# Design review: a minibinder against a YdhG-like domain-containing protein

Target sequence: MKKTNSKPGLKKGAPPKDVDAYLASVPPDMRAVLQKLRNTIKSAAPQAEEVISYQMPAYKYKGVLVYFAAFKNHCSLFPASKSILKIFENELKRFEASGATIHFTVEQPLPATLVRKIVKARIKQNEERHKK

Starting design, 79 residues: QYEKLYNVNIDFEVEIDGKTKKGRLLQIYVRENSVKVRYKIDDKYREIEFTKDGKIIEGGSEHADLLYLIVSNYVFYNQ

Predicted structure:
């Protein structure tokens, strides 16, 4: 039954109650990178609600803006929009994308300027959808 | 045919045509090189199959990317 590394990953503890608790559970080097990412997102979207959704940090303003998550060997930013990946495809060339997520690492973090542009583009998309 | 089956009950929300709809993820079937997801939206059952790097093999729609993210968080990585 537990053939996926014999680890009950799906049944370990309750989900984190907030992003502070989420970040406390990740390794320190990854935590530092994700804290900077968090701060950049919050700065770009000061009206966004910061929550835990699907057991990962999520930011909402007139709909979902982005999620991020830590994994064993990488981190991901999920902009919740395939058009965002297309718009920024040149700036994203050095990062892997999988299923509309953007992978990054402690060694190669997402530049804060790119993250800010992505978040602001998502805000604009959500505002345009809301008015229609 | 499947290496692992997860029976789950994960509620999710998607926006379709400007309207929020509720869905539920029901099963995740893990194969050697793909993952198949069975879910429902408004009591209509759907399936999507992805490669493990997130490309759609079969099925798909505007909500496929969210389902891949949820599945990746559940299956491929520890929480």
């Amino acid at each position: 039954m537990k053939k996926t590394n014999s680890k009950p990953g799906l049944k370990k503890g309750a989900p984190p109650k907030d992003v502070d608790a989420y970040l406390a559970s990740v390794p320190p080097d990854m935590r530092a990178v994700l804290q900077k990412l968090r701060n950049t997102i919050k700065s770009a979207a000061p009206q966004a609600e910061e929550v835990i959704s699907y057991q990962m940090p999520a930011y909402k303003y007139k709909g979902v803006l982005v999620y991020f998550a830590a994994f064993k060997n990488h981190c991901s930013l999920f902009p919740a929009s395939k058009s965002i990946l297309k718009i920024f495809e040149n700036e994203l060339k050095r990062f892997e994308a999988s299923g509309a997520t953007i992978h990054f690492t402690v060694e190669q973090p997402l530049p804060a300027t790119l993250v800010r542009k992505i978040v602001k583009a998502r805000i604009k998309q959500n505002e345009e959808r809301h008015k229609k | 045919q499947y290496e692992k089956l997860y029976n789950v009950n994960i509620d999710f929300e998607v926006e379709i045509d400007g309207k929020t709809k509720k869905g539920r993820l029901l099963q995740i079937y893990v194969r050697e090189n793909s993952v198949k997801v069975r879910y429902k939206i408004d009591d209509k059952y759907r399936e999507i199959e992805f490669t493990k790097d997130g490309k759609i093999i079969e099925g798909g729609s505007e909500h496929a990317d969210l389902l891949y993210l949820i599945v990746s968080n559940y299956v491929f990585y520890n929480q």

The site centered on a largely hydrophobic patch formed by target Tyr54, Met56, Tyr67, Phe71 and Phe78. The binder laid its helix across this patch, while its second strand met target Tyr54 and Arg129 and a loop reached target Ser98. However plausible they seem, all structures and binding effects here were computed, not measured.

Each step made one binder mutation in the parent, the best design up to that point.

## 1. p.Ile70Tyr

Ile70, on the binder helix, rested against target Tyr54. Tyrosine in its place made a poorer predicted binder and was not kept. The variant could not be placed reliably on the target, so its contacts were unknown; the larger ring may not have fitted the space that isoleucine filled.

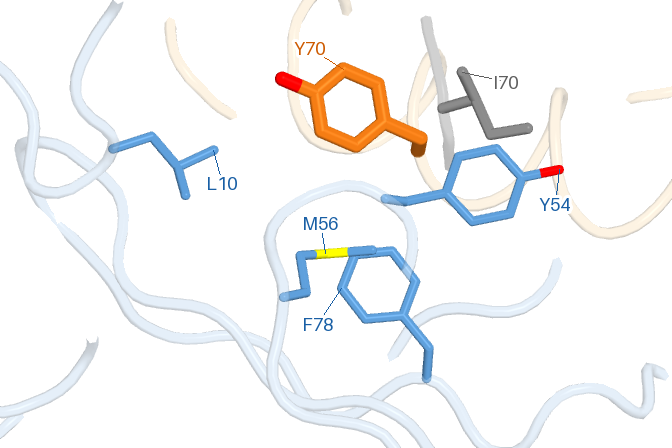
The p.Ile70Tyr mutation, with the old side chain in gray, the new one in orange, and target Leu10, Tyr54, Met56 and Phe78 in blue. These views use one predicted model apiece and draw its polar contacts as dashes; the text goes by what most predictions agree on, which may be fewer bonds.

## 2. p.Asp65Tyr

Binder Asp65, also helical, touched target Phe78 and Ala100 and formed a salt bridge with target Lys82. Predicted binding was improved with tyrosine, and this variant became the parent.

Tyr65 lay against target Phe78, Ala80 and Ala100, a nonpolar surface that probably suited a ring well enough to outweigh the lost salt bridge. The binder also shifted, bringing its Tyr6 and Val8 against target residues 8 to 10, while its Tyr68 and Tyr74 lost packing with target Gly99 and Leu10, respectively.

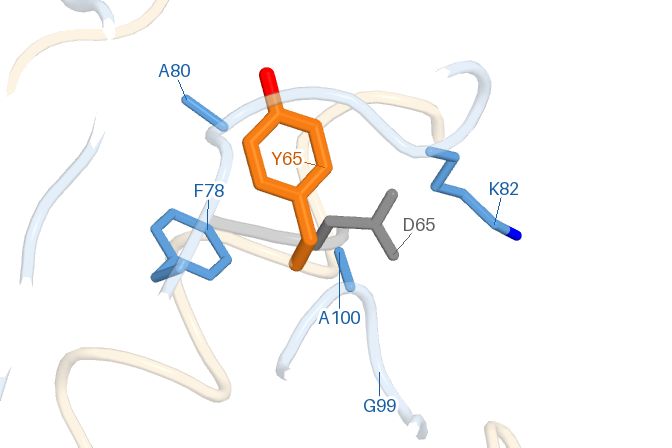
The p.Asp65Tyr mutation with target Phe78, Ala80, Lys82, Gly99 and Ala100.

## 3. p.Thr20Ile

Thr20, in the binder's third strand, had no stable contact with the target. Isoleucine reduced predicted binding, so the parent stood. Ile20 made no stable contact either, but the binder moved: its Glu15 gained packing against target Arg129, and its Tyr6 and Val8 left target residues 8 to 10. Nothing at position 20 itself explained the result.

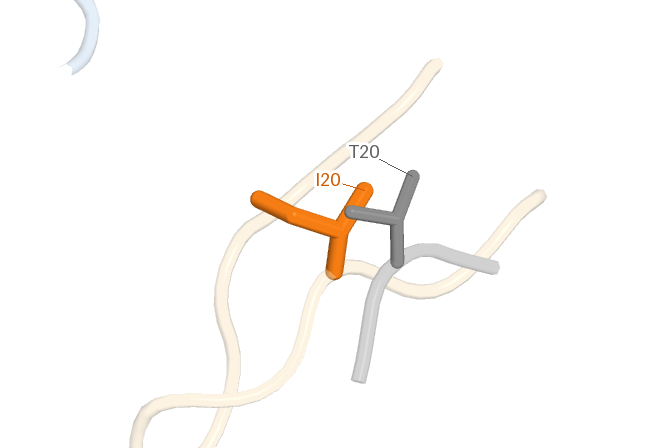
The p.Thr20Ile mutation, with no target residue near enough to draw.

## 4. p.Ser72Thr

Ser72 on the binder helix touched target Phe71. The threonine variant was a poorer predicted binder and was set aside. Thr72 still met that ring, but binder Val75 and Phe76 lost contact with target Pro8, and Val75 lost a backbone hydrogen bond to target Gly9. A β-branched side chain, less comfortable in a helix, may have disturbed the next turn.

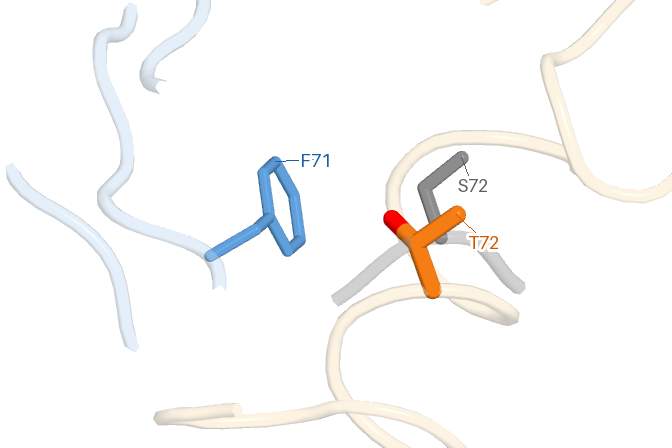
The p.Ser72Thr mutation beside target Phe71.

## 5. p.Asp53Thr

Binder loop residue Asp53 made a backbone hydrogen bond with target Ser98 and sat near the like charge of target Glu96. With threonine, predicted binding was essentially unchanged, and the parent was retained.

Thr53 leaned against target Glu96, without the hydrogen bond. In a shifted pose, binder Phe76 gained target Phe71 and His74, while binder Tyr6 and Val8 lost their contacts. Relief of charge repulsion and new packing may have balanced the losses.

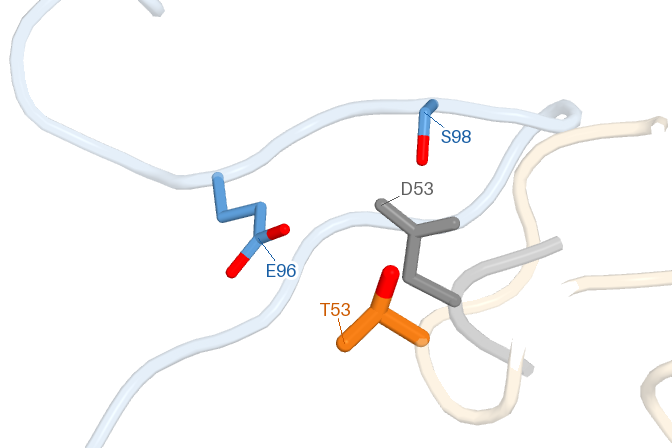
The p.Asp53Thr mutation with target Glu96 and Ser98.

## 6. p.Tyr68Glu

Tyr68 on the binder helix only grazed target Gly99 and Thr101. Glutamate gave a better predicted binder and was carried forward.

Glu68 merely brushed target Thr101, but the binder settled differently, with its Glu15, Leu66 and Leu69 gaining packing against target Arg129, Phe78 and Phe71, respectively. Removing an underused ring may have let the helix seat more closely. The contacts of binder Tyr6 and Val8 disappeared again, suggesting that they were dispensable.

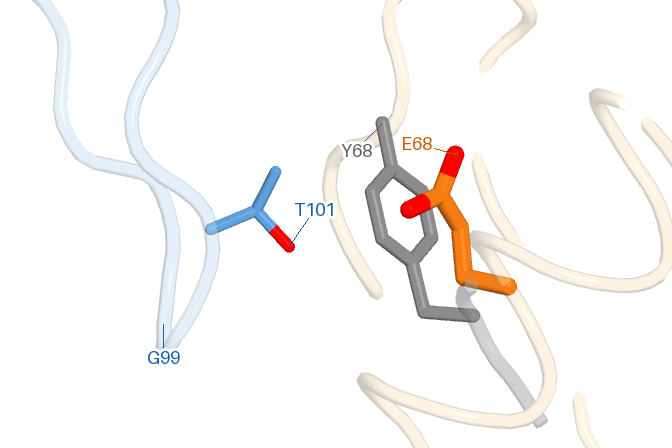
The p.Tyr68Glu mutation with target Gly99 and Thr101.

## 7. p.Phe76Tyr

Near the end of the binder helix, Phe76 lay against target Phe71 and Lys72. Tyrosine improved predicted binding and joined the parent. It touched the same residues, so the contacts did not explain the gain. A hydroxyl may suit a ring position that borders solvent.

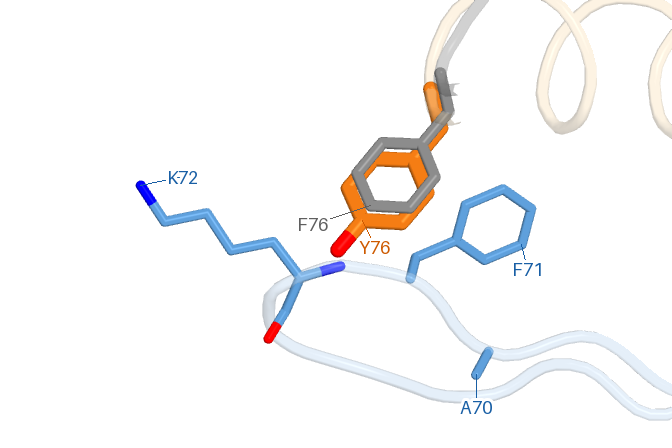
The p.Phe76Tyr mutation with target Ala70, Phe71 and Lys72.

## 8. p.Leu5Pro

Leu5, in the binder's first strand, made no lasting target contact. Predicted binding was reduced with proline, which was dropped. Pro5 did not engage the target either. Because proline lacks a backbone amide hydrogen and restricts backbone angles, the likely cost was to the binder's own sheet.

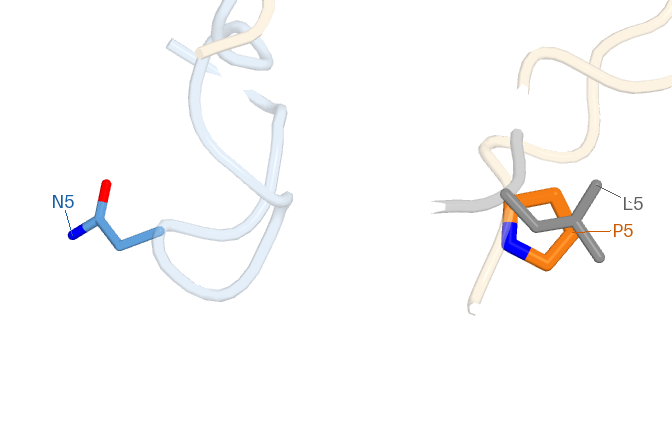
The p.Leu5Pro mutation near target Asn5.

## 9. p.Leu66Asp

Leu66 on the binder helix nestled against target Tyr67 and Phe78. The aspartate variant was a far poorer predicted binder, and the parent stayed. Asp66 held no stable contact, and the salt bridge from binder Glu15 to target Arg129 was also lost. A short, charged side chain was probably costly to bury against these aromatic rings.

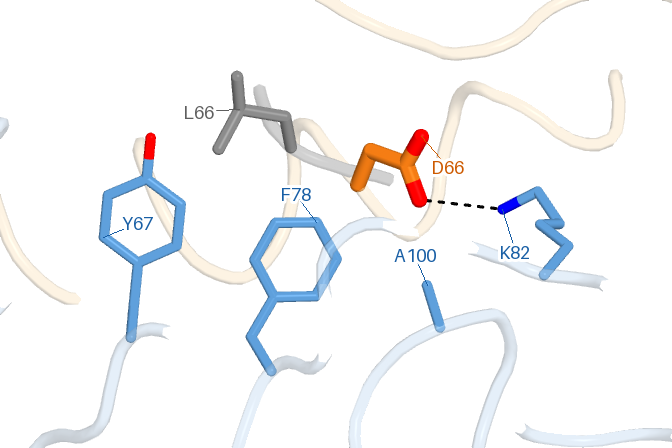
The p.Leu66Asp mutation with target Tyr67, Phe78, Lys82 and Ala100.

## 10. p.Leu66Gln

The same binder leucine, in contact with target Tyr67 and Phe78, was next changed to glutamine. This reduced predicted binding, so leucine remained.

Gln66 only skimmed the rings. As the pose moved, binder Ser72 and Asn73 lost target Phe71, although binder Asp53 and Tyr65 gained contacts with target Ser98 and Lys82. Together, the substitutions at position 66 suggested a need for nonpolar bulk, with a neutral polar group less costly than a negative charge.

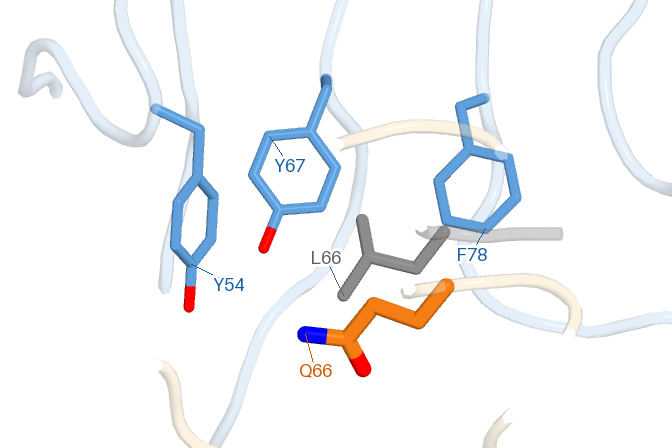
The p.Leu66Gln mutation with target Tyr54, Tyr67 and Phe78.

## 11. p.Gln1Ser

Gln1, at the binder's amino terminus, had no persistent partner on the target. Serine left predicted binding about the same and was not adopted. It found no partner either, consistent with a terminus that contributed little to the interface.

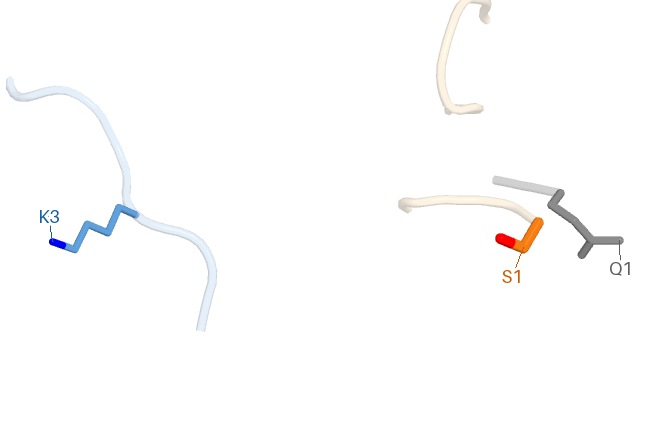
The p.Gln1Ser mutation near target Lys3.

## 12. p.Tyr77Met

Tyr77 on the binder helix hydrogen-bonded to target Tyr22 and the backbone of target Ala70. The methionine variant was a better predicted binder and became the parent. Met77 gave up those bonds and lay against target Gln55. A flexible side chain may have fitted more easily here, and hydrogen bonds can add little when they merely replace bonds to water.

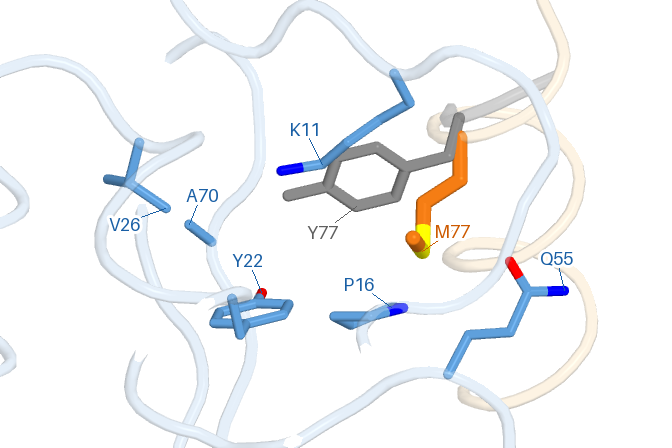
The p.Tyr77Met mutation with target Lys11, Pro16, Tyr22, Val26, Gln55 and Ala70.

## 13. p.Leu69Pro

Leu69, within the binder helix, contacted target Met56, Phe71 and Phe78. Proline reduced predicted binding and was not kept.

Pro69 retained only target Phe78, and binder Tyr65 traded target Gly99 for Ser81. Binder Ile10 reached target Tyr54 and binder Glu68 hydrogen-bonded to target Thr101, but these gains did not compensate. Proline probably both strained the helix and covered less of the hydrophobic patch.

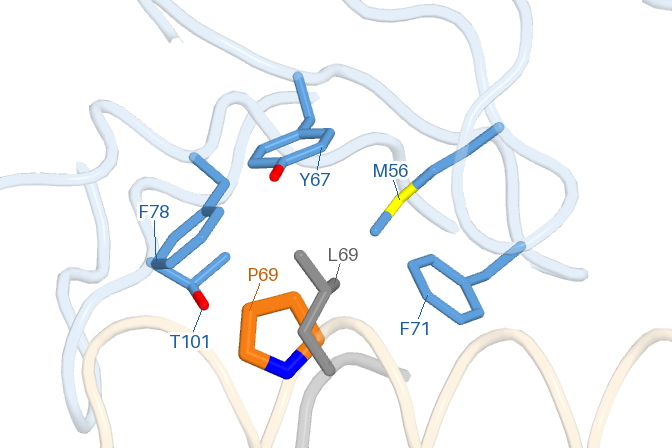
The p.Leu69Pro mutation with target Met56, Tyr67, Phe71, Phe78 and Thr101.

## 14. p.Tyr76Phe

Binder Tyr76, resting against target Phe71 and Lys72, was returned to phenylalanine. Predicted binding was greatly reduced, and tyrosine stayed.

Phe76 kept the same partners, but the pose changed: binder Leu69 lost target Phe71, and binder Asp53 gained a backbone hydrogen bond with target Ser98. As in step 7, the hydroxyl was favored without an evident bonding partner. The larger effect here may have reflected the neighboring binder Met77, which the earlier parent lacked.

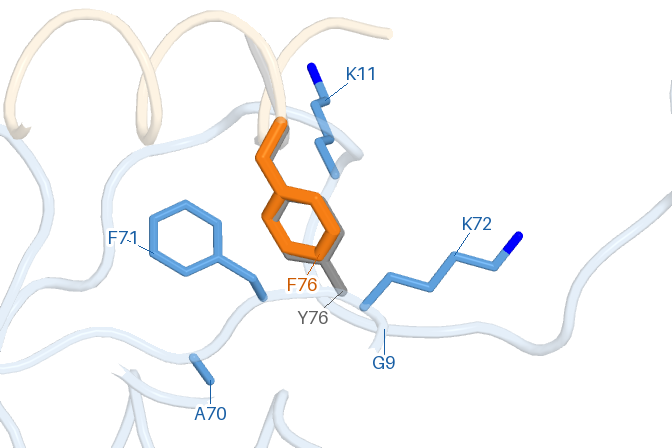
The p.Tyr76Phe mutation with target Gly9, Lys11, Ala70, Phe71 and Lys72.

## 15. p.Thr20Ile

Binder Thr20, still without a stable target contact, was again changed to isoleucine. Predicted binding was about unchanged, and the parent was kept. Ile20 remained off the interface. The contrast with step 3 suggested that the effect of this mutation was indirect and depended on the rest of the binder.

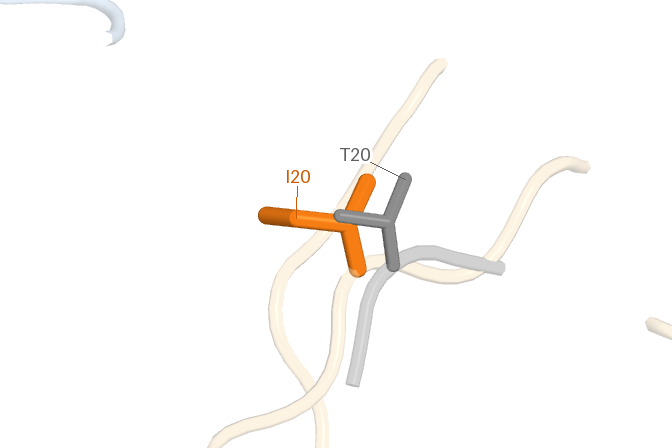
The p.Thr20Ile mutation, with no target residue within drawing distance.

## 16. p.Asn9Asp

Asn9, in a binder loop, did not consistently touch the target. The aspartate variant was neither a clearly better nor a clearly poorer predicted binder and was not taken forward. Asp9 also lacked a steady partner, so its charge probably mattered little to the interface.

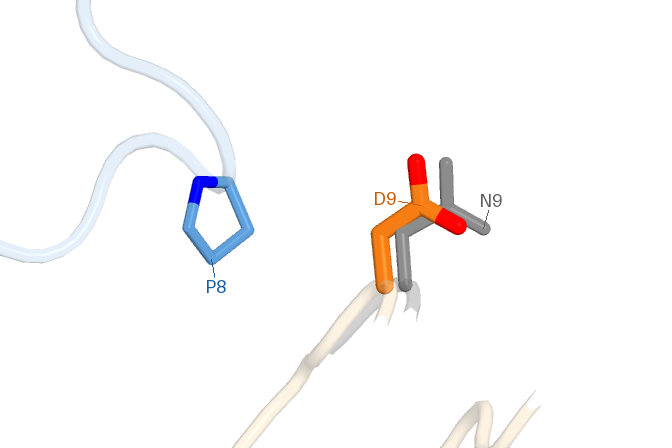
The p.Asn9Asp mutation near target Pro8.

## 17. p.Phe12Arg

Phe12, in the binder's second strand, lay against target Tyr54. Arginine made a far poorer predicted binder and was discarded. No trustworthy bound arrangement emerged, leaving the new contacts unknown. Replacing the ring with a flexible, charged chain plausibly removed packing that held the strand against the target.

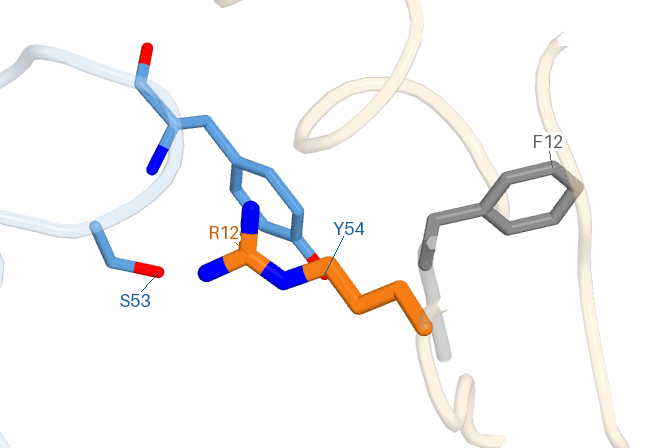
The p.Phe12Arg variant laid onto the parent's pose, with target Ser53 and Tyr54.

## 18. p.Gly54Leu

Binder loop residue Gly54 made a backbone hydrogen bond with target Ser98. Predicted binding was reduced with leucine, so glycine was retained. Leu54 only brushed target Ser98 and His103, without that bond, and binder Leu69 lost target Phe71. The loop may have needed glycine's small size or backbone freedom to approach closely.

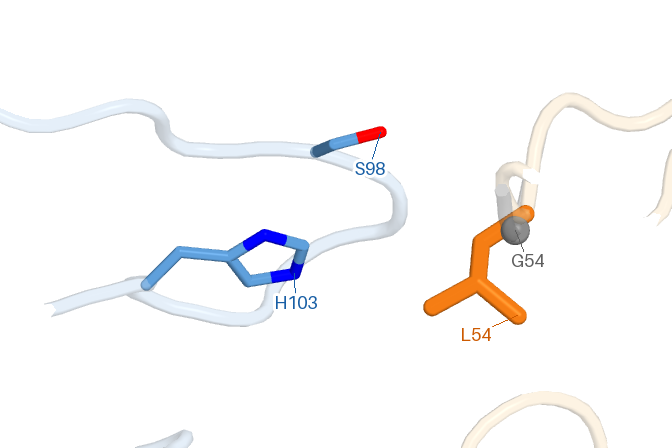
The p.Gly54Leu mutation with target Ser98 and His103.

## The resulting design

The best design came from step 12 and carried p.Asp65Tyr, p.Tyr68Glu, p.Phe76Tyr and p.Tyr77Met. It was a far better predicted binder than the starting design, with a confidently modelled interface.

Final sequence: QYEKLYNVNIDFEVEIDGKTKKGRLLQIYVRENSVKVRYKIDDKYREIEFTKDGKIIEGGSEHAYLLELIVSNYVYMNQ

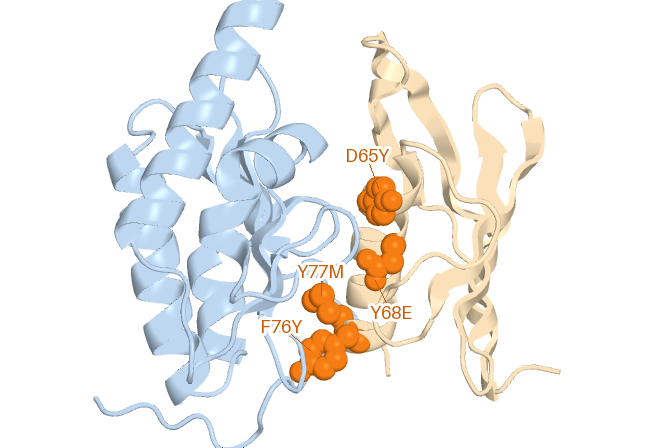
The final complex, with the target in pale blue, the binder in pale orange and side chains that differ from the start as orange spheres.

## What the predictions favored

The predictions favored a helix presenting a nonpolar face to the target's aromatic patch. Binder Leu66 covered target Tyr67 and Phe78, binder Leu69 spanned target Met56, Phe71 and Phe78, and binder Ile70 and Phe12 both met target Tyr54. Around this center, the preferred binder residues were tyrosine at 65 and 76, glutamate over tyrosine at 68, a small serine at 72, a flexible methionine at 77, and glycine at 54 beside target Ser98.

Polar contacts completed the modelled interface: binder Glu13 and Asn73 hydrogen-bonded with target Tyr54, and binder Glu15 formed a salt bridge with target Arg129. These positions were never mutated, so their importance remained untested.

The predictions argued against polar or charged replacements for binder Leu66, arginine at 12, proline at 5 or 69, and added bulk at 54, 70 or 72. Mutations away from the interface brought no predicted gain. Overall, close nonpolar fit appeared more useful than preserving every salt bridge or hydrogen bond.